# Designing a nanobody against the transcriptional antiterminator Rof

The target, Rof from Gammaproteobacteria: MTDRPDNDDYRPISCERYAELELHIMHARRLRVAWRTPQGQHIDTLIPEDLHTRDGAEYLVARNRLGEAFIIRLDQLQRFRPL

The starting nanobody, numbered sequentially along its chain: QVQLVESGGGLVQAGGSLRLSCAVSGRISSGNALGWFRQAPGKEREFVATIVQMLGLTLYADSVKGRFTISRDTAKNMVFLQMNSLKIEDTALYYCAVLNVSPGTFTVSASRAGYWGQGTQVTVSS

Co-folded model of the target and the binder:
Amino acid sequence: MTDRPDNDDYRPISCERYAELELHIMHARRLRVAWRTPQGQHIDTLIPEDLHTRDGAEYLVARNRLGEAFIIRLDQLQRFRPL
Amino acid sequence: QVQLVESGGGLVQAGGSLRLSCAVSGRISSGNALGWFRQAPGKEREFVATIVQMLGLTLYADSVKGRFTISRDTAKNMVFLQMNSLKIEDTALYYCAVLNVSPGTFTVSASRAGYWGQGTQVTVSS
Repeated sequence: MTDRPDNDDYRPISCERYAELELHIMHARRLRVAWRTPQGQHIDTLIPEDLHTRDGAEYLVARNRLGEAFIIRLDQLQRFRPL
Repeated sequence: QVQLVESGGGLVQAGGSLRLSCAVSGRISSGNALGWFRQAPGKEREFVATIVQMLGLTLYADSVKGRFTISRDTAKNMVFLQMNSLKIEDTALYYCAVLNVSPGTFTVSASRAGYWGQGTQVTVSS
């Protein structure tokens, strides 16, 4: 049994959206982020910290104001906007 | 069923080091993350460190970056927290946890813990 994710269904986001995230990370901008998982809709205010690539998929590493970490596969992001 | 048993806590002078251990019994899915949380008296339980094996990531709370290191011995089914340069504010009850995650998204928060240990006390004196 392998420890790596099966990312065959991953679809990259647009280059424009990726570049927006890079700028927000660089400026440590607080974002209102909505994302969807099989468990439903999630919304929080996050400070984006990094973009991470593993096994053919891309992830946003971010934190809320309580210091809780979120690692979100980019194709699960619905919307994000700076506050 | 999964059980977590922490050990290695104790009393230590500021600037000192401790190594916490967490023995994990039972089976946990490869999609789970393992982590450490802590709770000081009168405060909410807060995130300290996590290891997300399937992503090759370790994450730390800002307050412990550079001082604490999380690691895992998969063969022994153990998780460790090496704590260096300890400060009085690191005094807390430290918990090991198994975090339930969604496919493609990992949330590292106390609300996502499926299993907790009973905790090991770390007390840092001046």

All structures and effects here come from a structure prediction model, and real binding may differ.

## Step 1

In the binder's CDR2, glycine 56 grazes Rof's Arg54, and in CDR3, threonine 105 hydrogen-bonds to Rof's Gln76. What follows from changing glycine 56 to arginine and threonine 105 to valine?

Prediction: Predicted affinity rises sharply, and this becomes the working design. Val105 packs against Rof's Trp35, Thr37 and Ile72, a largely nonpolar patch that plausibly suits a methyl better than a hydroxyl. Arg56 lies against Arg54 despite their like charges. Neither edit can be credited alone.

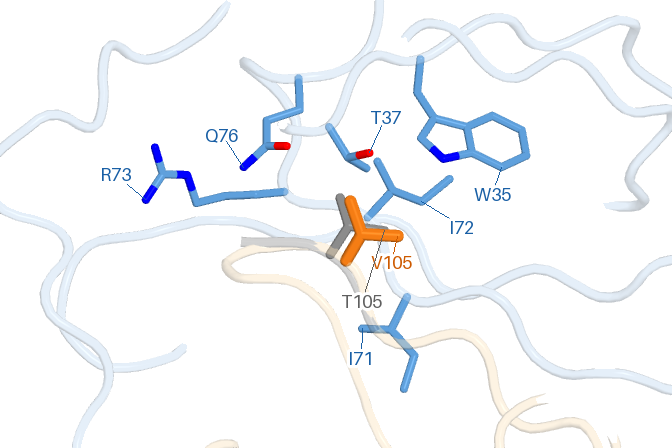
Threonine 105 to valine near Rof's Trp35, Thr37 and Ile72, with the old side chain gray, the new one orange and target residues blue. In every panel, a dashed line is a polar contact in that particular model; some don't hold up in repeat predictions, and the text doesn't count them.

## Step 2

The binder's leucine 55 packs on Rof's Arg54 and Tyr59, phenylalanine 106 on Ile71, and serine 109 on Glu68. How does it fare with leucine 55 to asparagine, phenylalanine 106 to leucine and serine 109 to glutamine?

Prediction: The predicted effect is strongly negative, so the edits are dropped. The model cannot place this variant reliably, leaving no contacts to explain the result.

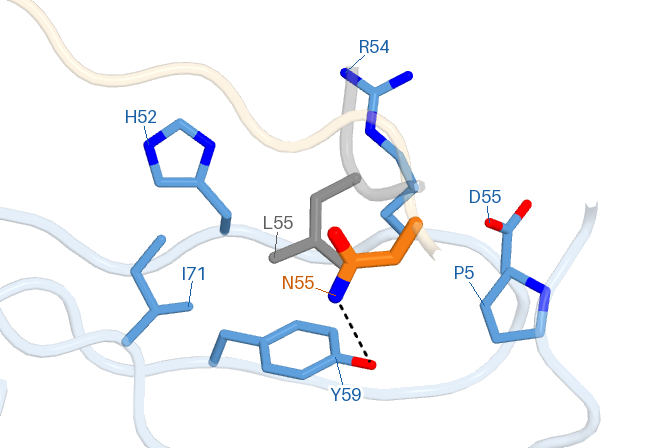
Leucine 55 to asparagine, near Rof's His52, Arg54 and Tyr59.

## Step 3

Leucine 55 and phenylalanine 106 also make backbone hydrogen bonds, to Rof's His52 and Ile71 respectively. What about leucine 55 to glycine with phenylalanine 106 to tyrosine?

Prediction: Predicted binding is greatly reduced, again without a trustworthy pose, and neither edit stays. Glycine removes a packing side chain and may loosen CDR2, but the tyrosine could also contribute.

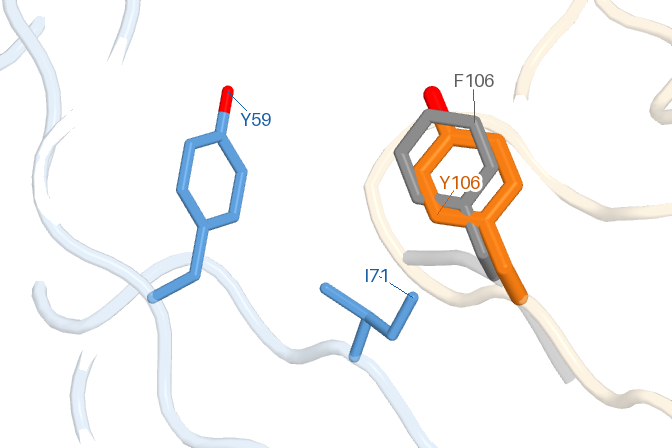
Phenylalanine 106 to tyrosine, beside Rof's Tyr59 and Ile71.

## Step 4

Glycine 104 in CDR3 hydrogen-bonds to Rof's Arg73, backbone to backbone. What does glycine 104 to valine do?

Prediction: Predicted affinity falls, so glycine stays. Val104 keeps the bond and adds packing on Arg73 and Gln76, but the binder's Ser102 loses Rof's Thr37 and Gln39, and its Leu59 loses Val61. A side chain here probably disturbs how the loop sits.

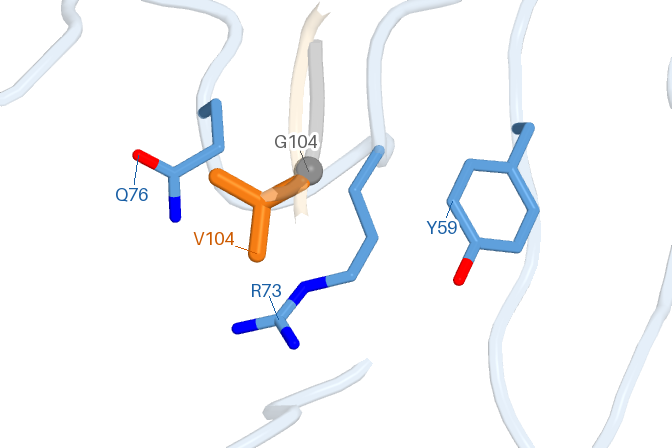
Glycine 104 to valine, beside Rof's Arg73 and Gln76.

## Step 5

The binder's threonine 107 rests on Rof's Phe70. How does threonine 107 to isoleucine affect the fit?

Prediction: The variant is expected to be a much stronger binder and becomes the working design. Ile107 packs on both Phe70 and Trp35 of Rof. Like threonine, it is beta-branched and suits an extended backbone, but its larger, nonpolar side chain likely covers this aromatic surface better.

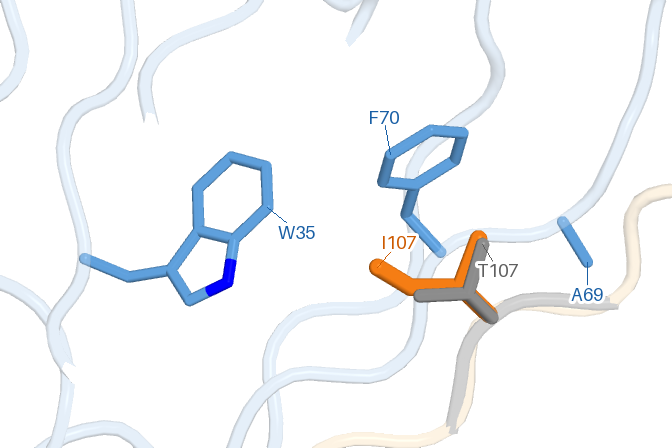
Threonine 107 to isoleucine, beside Rof's Trp35 and Phe70.

## Step 6

Serine 30 in CDR1 has no steady contact, valine 105 sits on Rof's Trp35 patch, and serine 109 now hydrogen-bonds to Rof's Glu68. What comes of serine 30 to aspartate, valine 105 to asparagine and serine 109 to tyrosine?

Prediction: Predicted binding is much reduced, and all three are discarded. The pose shifts, with Asp30 meeting Rof's Thr2 and Tyr109 packing on Glu68 and Phe70. Asn105 only brushes the patch, consistent with a preference for nonpolar groups there, though its share of the loss is unknown.

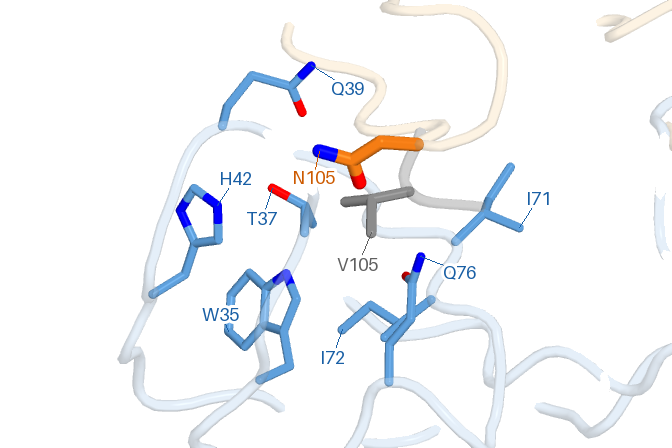
Valine 105 to asparagine, near Rof's Trp35, Thr37 and Ile72.

## Step 7

The binder's leucine 57 packs on Rof's His52 and Ile71, glycine 104 pairs with Arg73, and serine 30 is free. Where do serine 30 to lysine, leucine 57 to methionine and glycine 104 to leucine lead?

Prediction: Predicted affinity falls steeply, and the working design stands. Lys30 finds no steady partner, while Met57 adds Rof's Val61. Leu104 packs on Arg73 and Gln76, and the binder's Ser102 loses its contacts as in step 4, making position 104 a suspect.

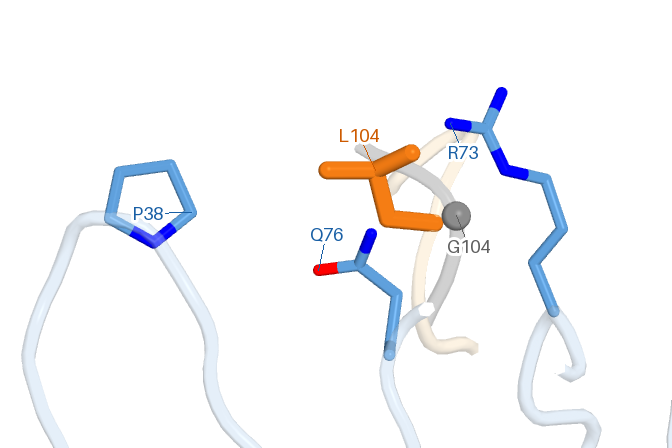
Glycine 104 to leucine, near Rof's Pro38, Arg73 and Gln76.

## Step 8

Leucine 59 in CDR2 covers Rof's Val61 and Ile71. What is the effect of leucine 59 to alanine?

Prediction: The predicted effect is large and negative, so leucine stays. Ala59 hardly reaches Rof's Val61 and Arg63, and the binder's neighbouring Leu57 loses Ile71. Leucine's length seems necessary to cover this hydrophobic surface and support the rest of CDR2.

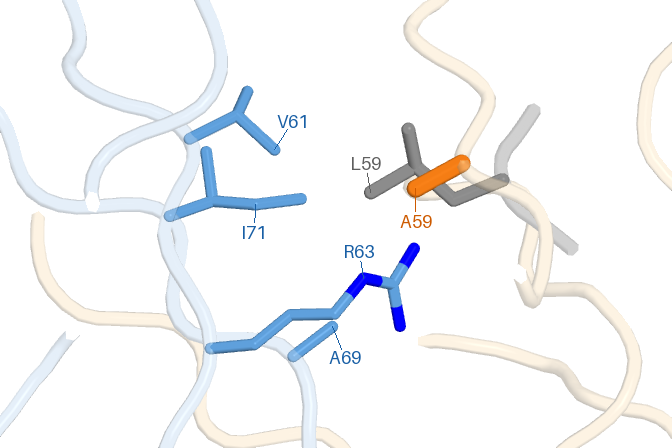
Leucine 59 to alanine, near Rof's Val61, Arg63 and Ile71.

## Step 9

The binder's leucine 55 lies against Rof's Arg54 and Tyr59. How does leucine 55 to tryptophan compare?

Prediction: This is expected to be a far weaker binder and is set aside. No dependable pose emerges, so any reason is tentative, but the broad, rigid ring may not fit where leucine does.

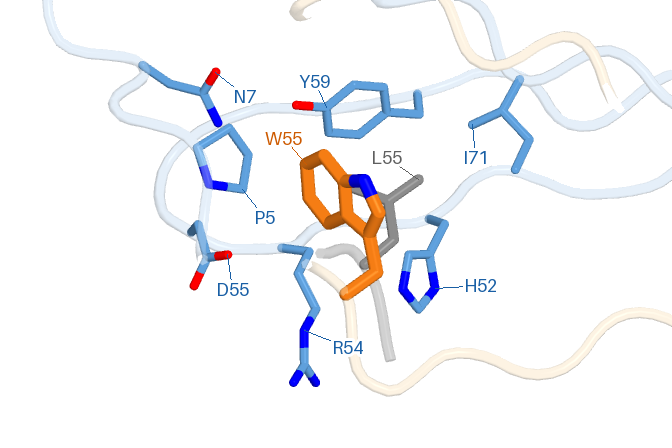
Leucine 55 to tryptophan, near Rof's His52, Arg54 and Tyr59.

## Step 10

In the binder, valine 52 skims Rof's Ile71, while leucine 57 packs on His52 and Ile71. What happens with valine 52 to isoleucine and leucine 57 to serine?

Prediction: Predicted binding is sharply reduced, and both edits are dropped. Ile52 packs on Ile71, and the binder's Arg56 gains a salt bridge to Rof's Asp55, but Ser57 only grazes Arg54. The lost leucine packing may outweigh those gains.

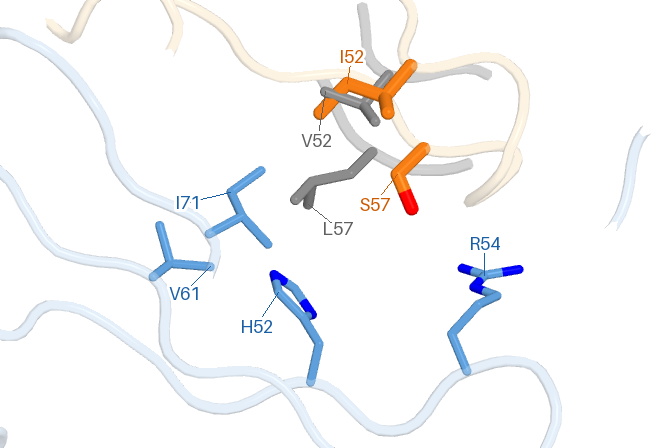
Leucine 57 to serine and valine 52 to isoleucine, near Rof's His52, Arg54 and Ile71.

## Step 11

Besides its side-chain packing, the binder's leucine 55 bonds through its backbone to Rof's His52. What does leucine 55 to tyrosine bring?

Prediction: Predicted affinity falls a long way, so leucine remains. Tyr55 packs on Rof's Pro5, Tyr59 and Ile71 but gives up the His52 bond and the Arg54 contact, and the binder's Leu59 loses Ile71. The ring appears to seat CDR2 differently.

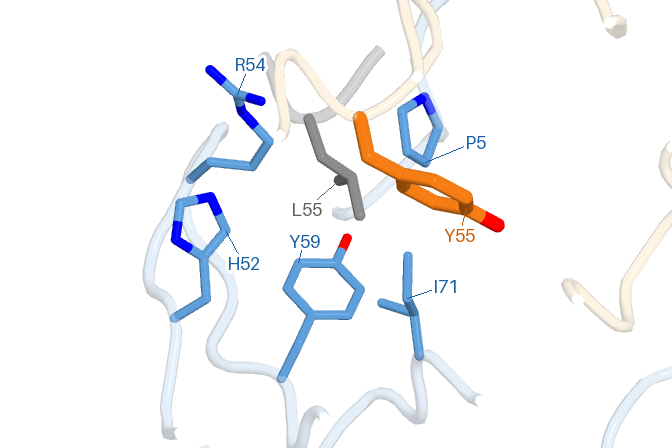
Leucine 55 to tyrosine, near Rof's Pro5, Tyr59 and Ile71.

## Step 12

The binder's leucines 57 and 59 share Rof's Ile71, and its isoleucine 107 covers Trp35 and Phe70. How do leucine 57 to serine, leucine 59 to methionine and isoleucine 107 to lysine play out?

Prediction: The predicted effect is heavily negative, and nothing is carried forward. The pose is too uncertain to read. Putting polar or charged groups into two hydrophobic contacts is a plausible cause.

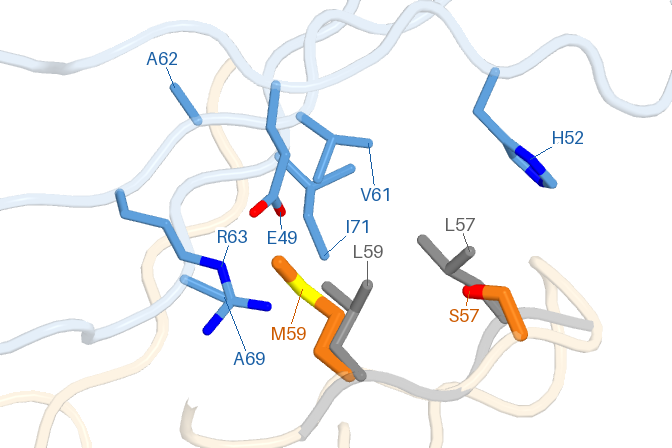
Leucine 59 to methionine and leucine 57 to serine, overlaid on the working design's pose near Rof's His52, Val61 and Ile71.

## Step 13

In the binder, leucine 57 contacts Rof's His52 and Ile71, proline 103 brushes Gln76, and valine 108 pairs with and packs on Ala69. What results from leucine 57 to tyrosine, proline 103 to glutamate and valine 108 to isoleucine?

Prediction: A much weaker binder is expected, so the working design is retained. Tyr57 hydrogen-bonds to Rof's Asp50 and packs on His52 and Val61, but leaves Ile71. Glu103 has no steady contact, and Ile108 behaves like valine. Losing the Ile71 packing or proline's rigidity could be responsible.

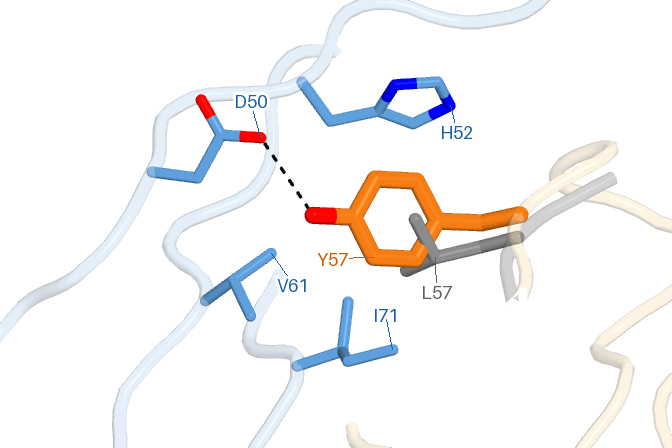
Leucine 57 to tyrosine, near Rof's Asp50, His52, Val61 and Ile71.

## Step 14

The binder's glycine 104 meets Rof's Arg73 through its backbone. What does glycine 104 to leucine do on its own?

Prediction: Predicted binding is greatly reduced, and glycine is kept. Leu104 packs on Arg73 and Gln76, but the binder's Ser102 again loses Thr37 and Gln39, and its Ile107 loses Trp35. This edit could account for step 7 by itself, and the loop probably needs glycine's small size or backbone freedom.

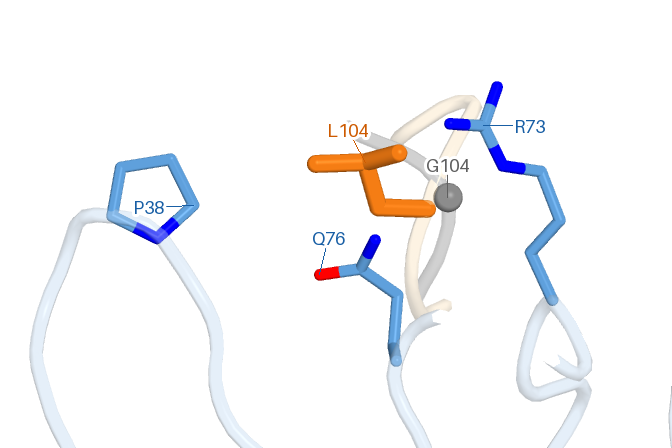
Glycine 104 to leucine as a single edit, near Rof's Pro38, Arg73 and Gln76.

## Step 15

The binder's leucine 57 sits on Rof's His52 and Ile71, and its isoleucine 107 on Trp35 and Phe70. What about leucine 57 to phenylalanine with isoleucine 107 to proline?

Prediction: Predicted affinity falls markedly, and neither edit is adopted. The pose moves, with Phe57 spreading onto Rof's Arg54, Tyr59 and Val61, and Pro107 trading Trp35 for Glu68. Proline may distort the stretch of CDR3 that pairs with Rof's strand, although the phenylalanine could also be at fault.

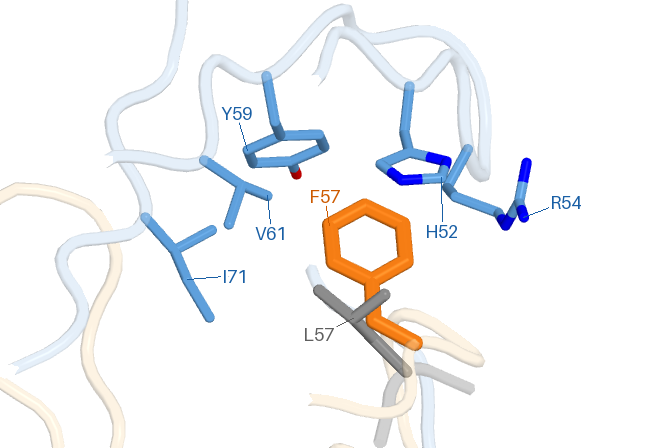
Leucine 57 to phenylalanine, among Rof's His52, Arg54, Tyr59, Val61 and Ile71.

## Step 16

The binder's serine 109 packs on and hydrogen-bonds to Rof's Glu68. How does serine 109 to histidine turn out?

Prediction: The predicted effect is strongly negative, so serine stays. His109 still touches Glu68 but loses the hydrogen bond, and the binder's Ser102 and Leu59 lose contacts farther away. The ring's bulk may push CDR3 out of place.

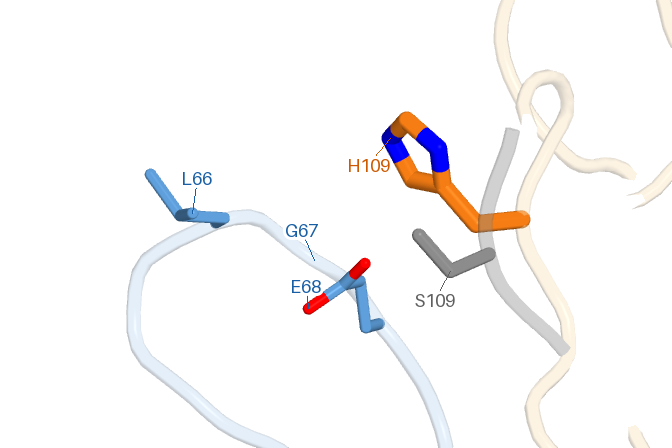
Serine 109 to histidine, beside Rof's Leu66, Gly67 and Glu68.

## Step 17

In the binder, methionine 54 grazes Rof's Arg54 and Asp55, phenylalanine 106 packs on Ile71, and serine 109 bonds to Glu68. What follows from methionine 54 to serine, phenylalanine 106 to tryptophan and serine 109 to alanine?

Prediction: Predicted binding is improved, and all three join the working design. Trp106 keeps the Ile71 packing and backbone bond and also reaches Rof's Tyr59, a possible source of the gain, though no edit is isolated. Ser54 remains peripheral, and the binder's Ile107 loses Trp35 but keeps Phe70. Ala109 packs on Glu68 without the hydrogen bond, suggesting that small size matters more there.

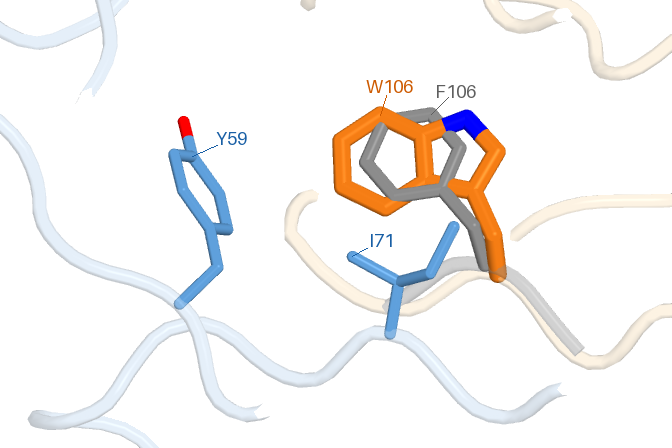
Phenylalanine 106 to tryptophan, beside Rof's Tyr59 and Ile71.

## Step 18

The binder's leucine 55 still contacts Rof's His52, Arg54 and Tyr59. What is the result of leucine 55 to lysine?

Prediction: The variant is expected to be a far weaker binder and is not kept. Lys55 leaves those partners for a salt bridge with Asp6 and a hydrogen bond with Asn7, near Rof's N-terminus. These polar contacts apparently cannot replace leucine's fit.

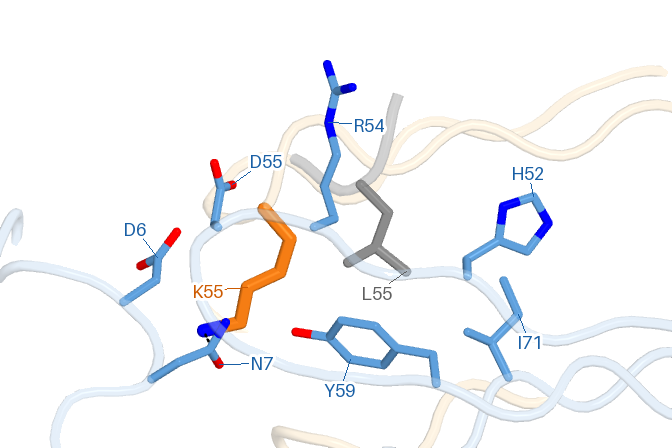
Leucine 55 to lysine, near Rof's Asp6, Asn7, His52, Arg54 and Tyr59.

## What Rof wants from a binder

The best design comes from step 17 and carries Ser54, Arg56, Val105, Trp106, Ile107 and Ala109. Its interface is modelled with confidence, and its predicted binding is far better than at the start.

Its sequence: QVQLVESGGGLVQAGGSLRLSCAVSGRISSGNALGWFRQAPGKEREFVATIVQSLRLTLYADSVKGRFTISRDTAKNMVFLQMNSLKIEDTALYYCAVLNVSPGVWIVAASRAGYWGQGTQVTVSS

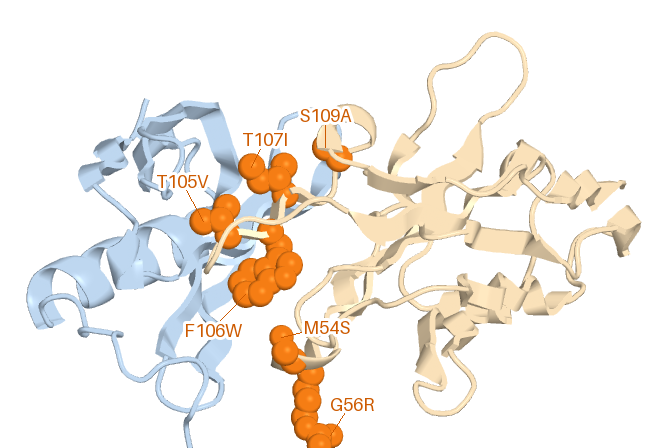
The final complex, with Rof pale blue, the binder pale orange and side chains that differ from the start as orange spheres.

The predictions favor a CDR3 that runs along Rof's strand, with binder positions 104, 106 and 108 bonding backbone to backbone with Arg73, Ile71 and Ala69. Its side chains do best when they are hydrophobic: valine at 105 on Rof's Trp35, Thr37 and Ile72, tryptophan at 106 on Tyr59 and Ile71, and isoleucine at 107 on Phe70. Only the isoleucine is shown to help on its own. Binder position 104 favors glycine, and 109 a small residue.

In CDR2, the predictions favor leucines at 55, 57 and 59, together covering Rof's His52, Arg54, Tyr59, Val61 and Ile71. The evidence is firmest at 55 and 59, since 57 changes only alongside other edits.

The changes to avoid, on these predictions, are bulk at binder positions 104 and 109, aromatic or charged replacements at 55, and a shortened side chain at 59. Polar groups at 105 and lysine or proline at 107 also appear unfavorable, though they are tested only in combination.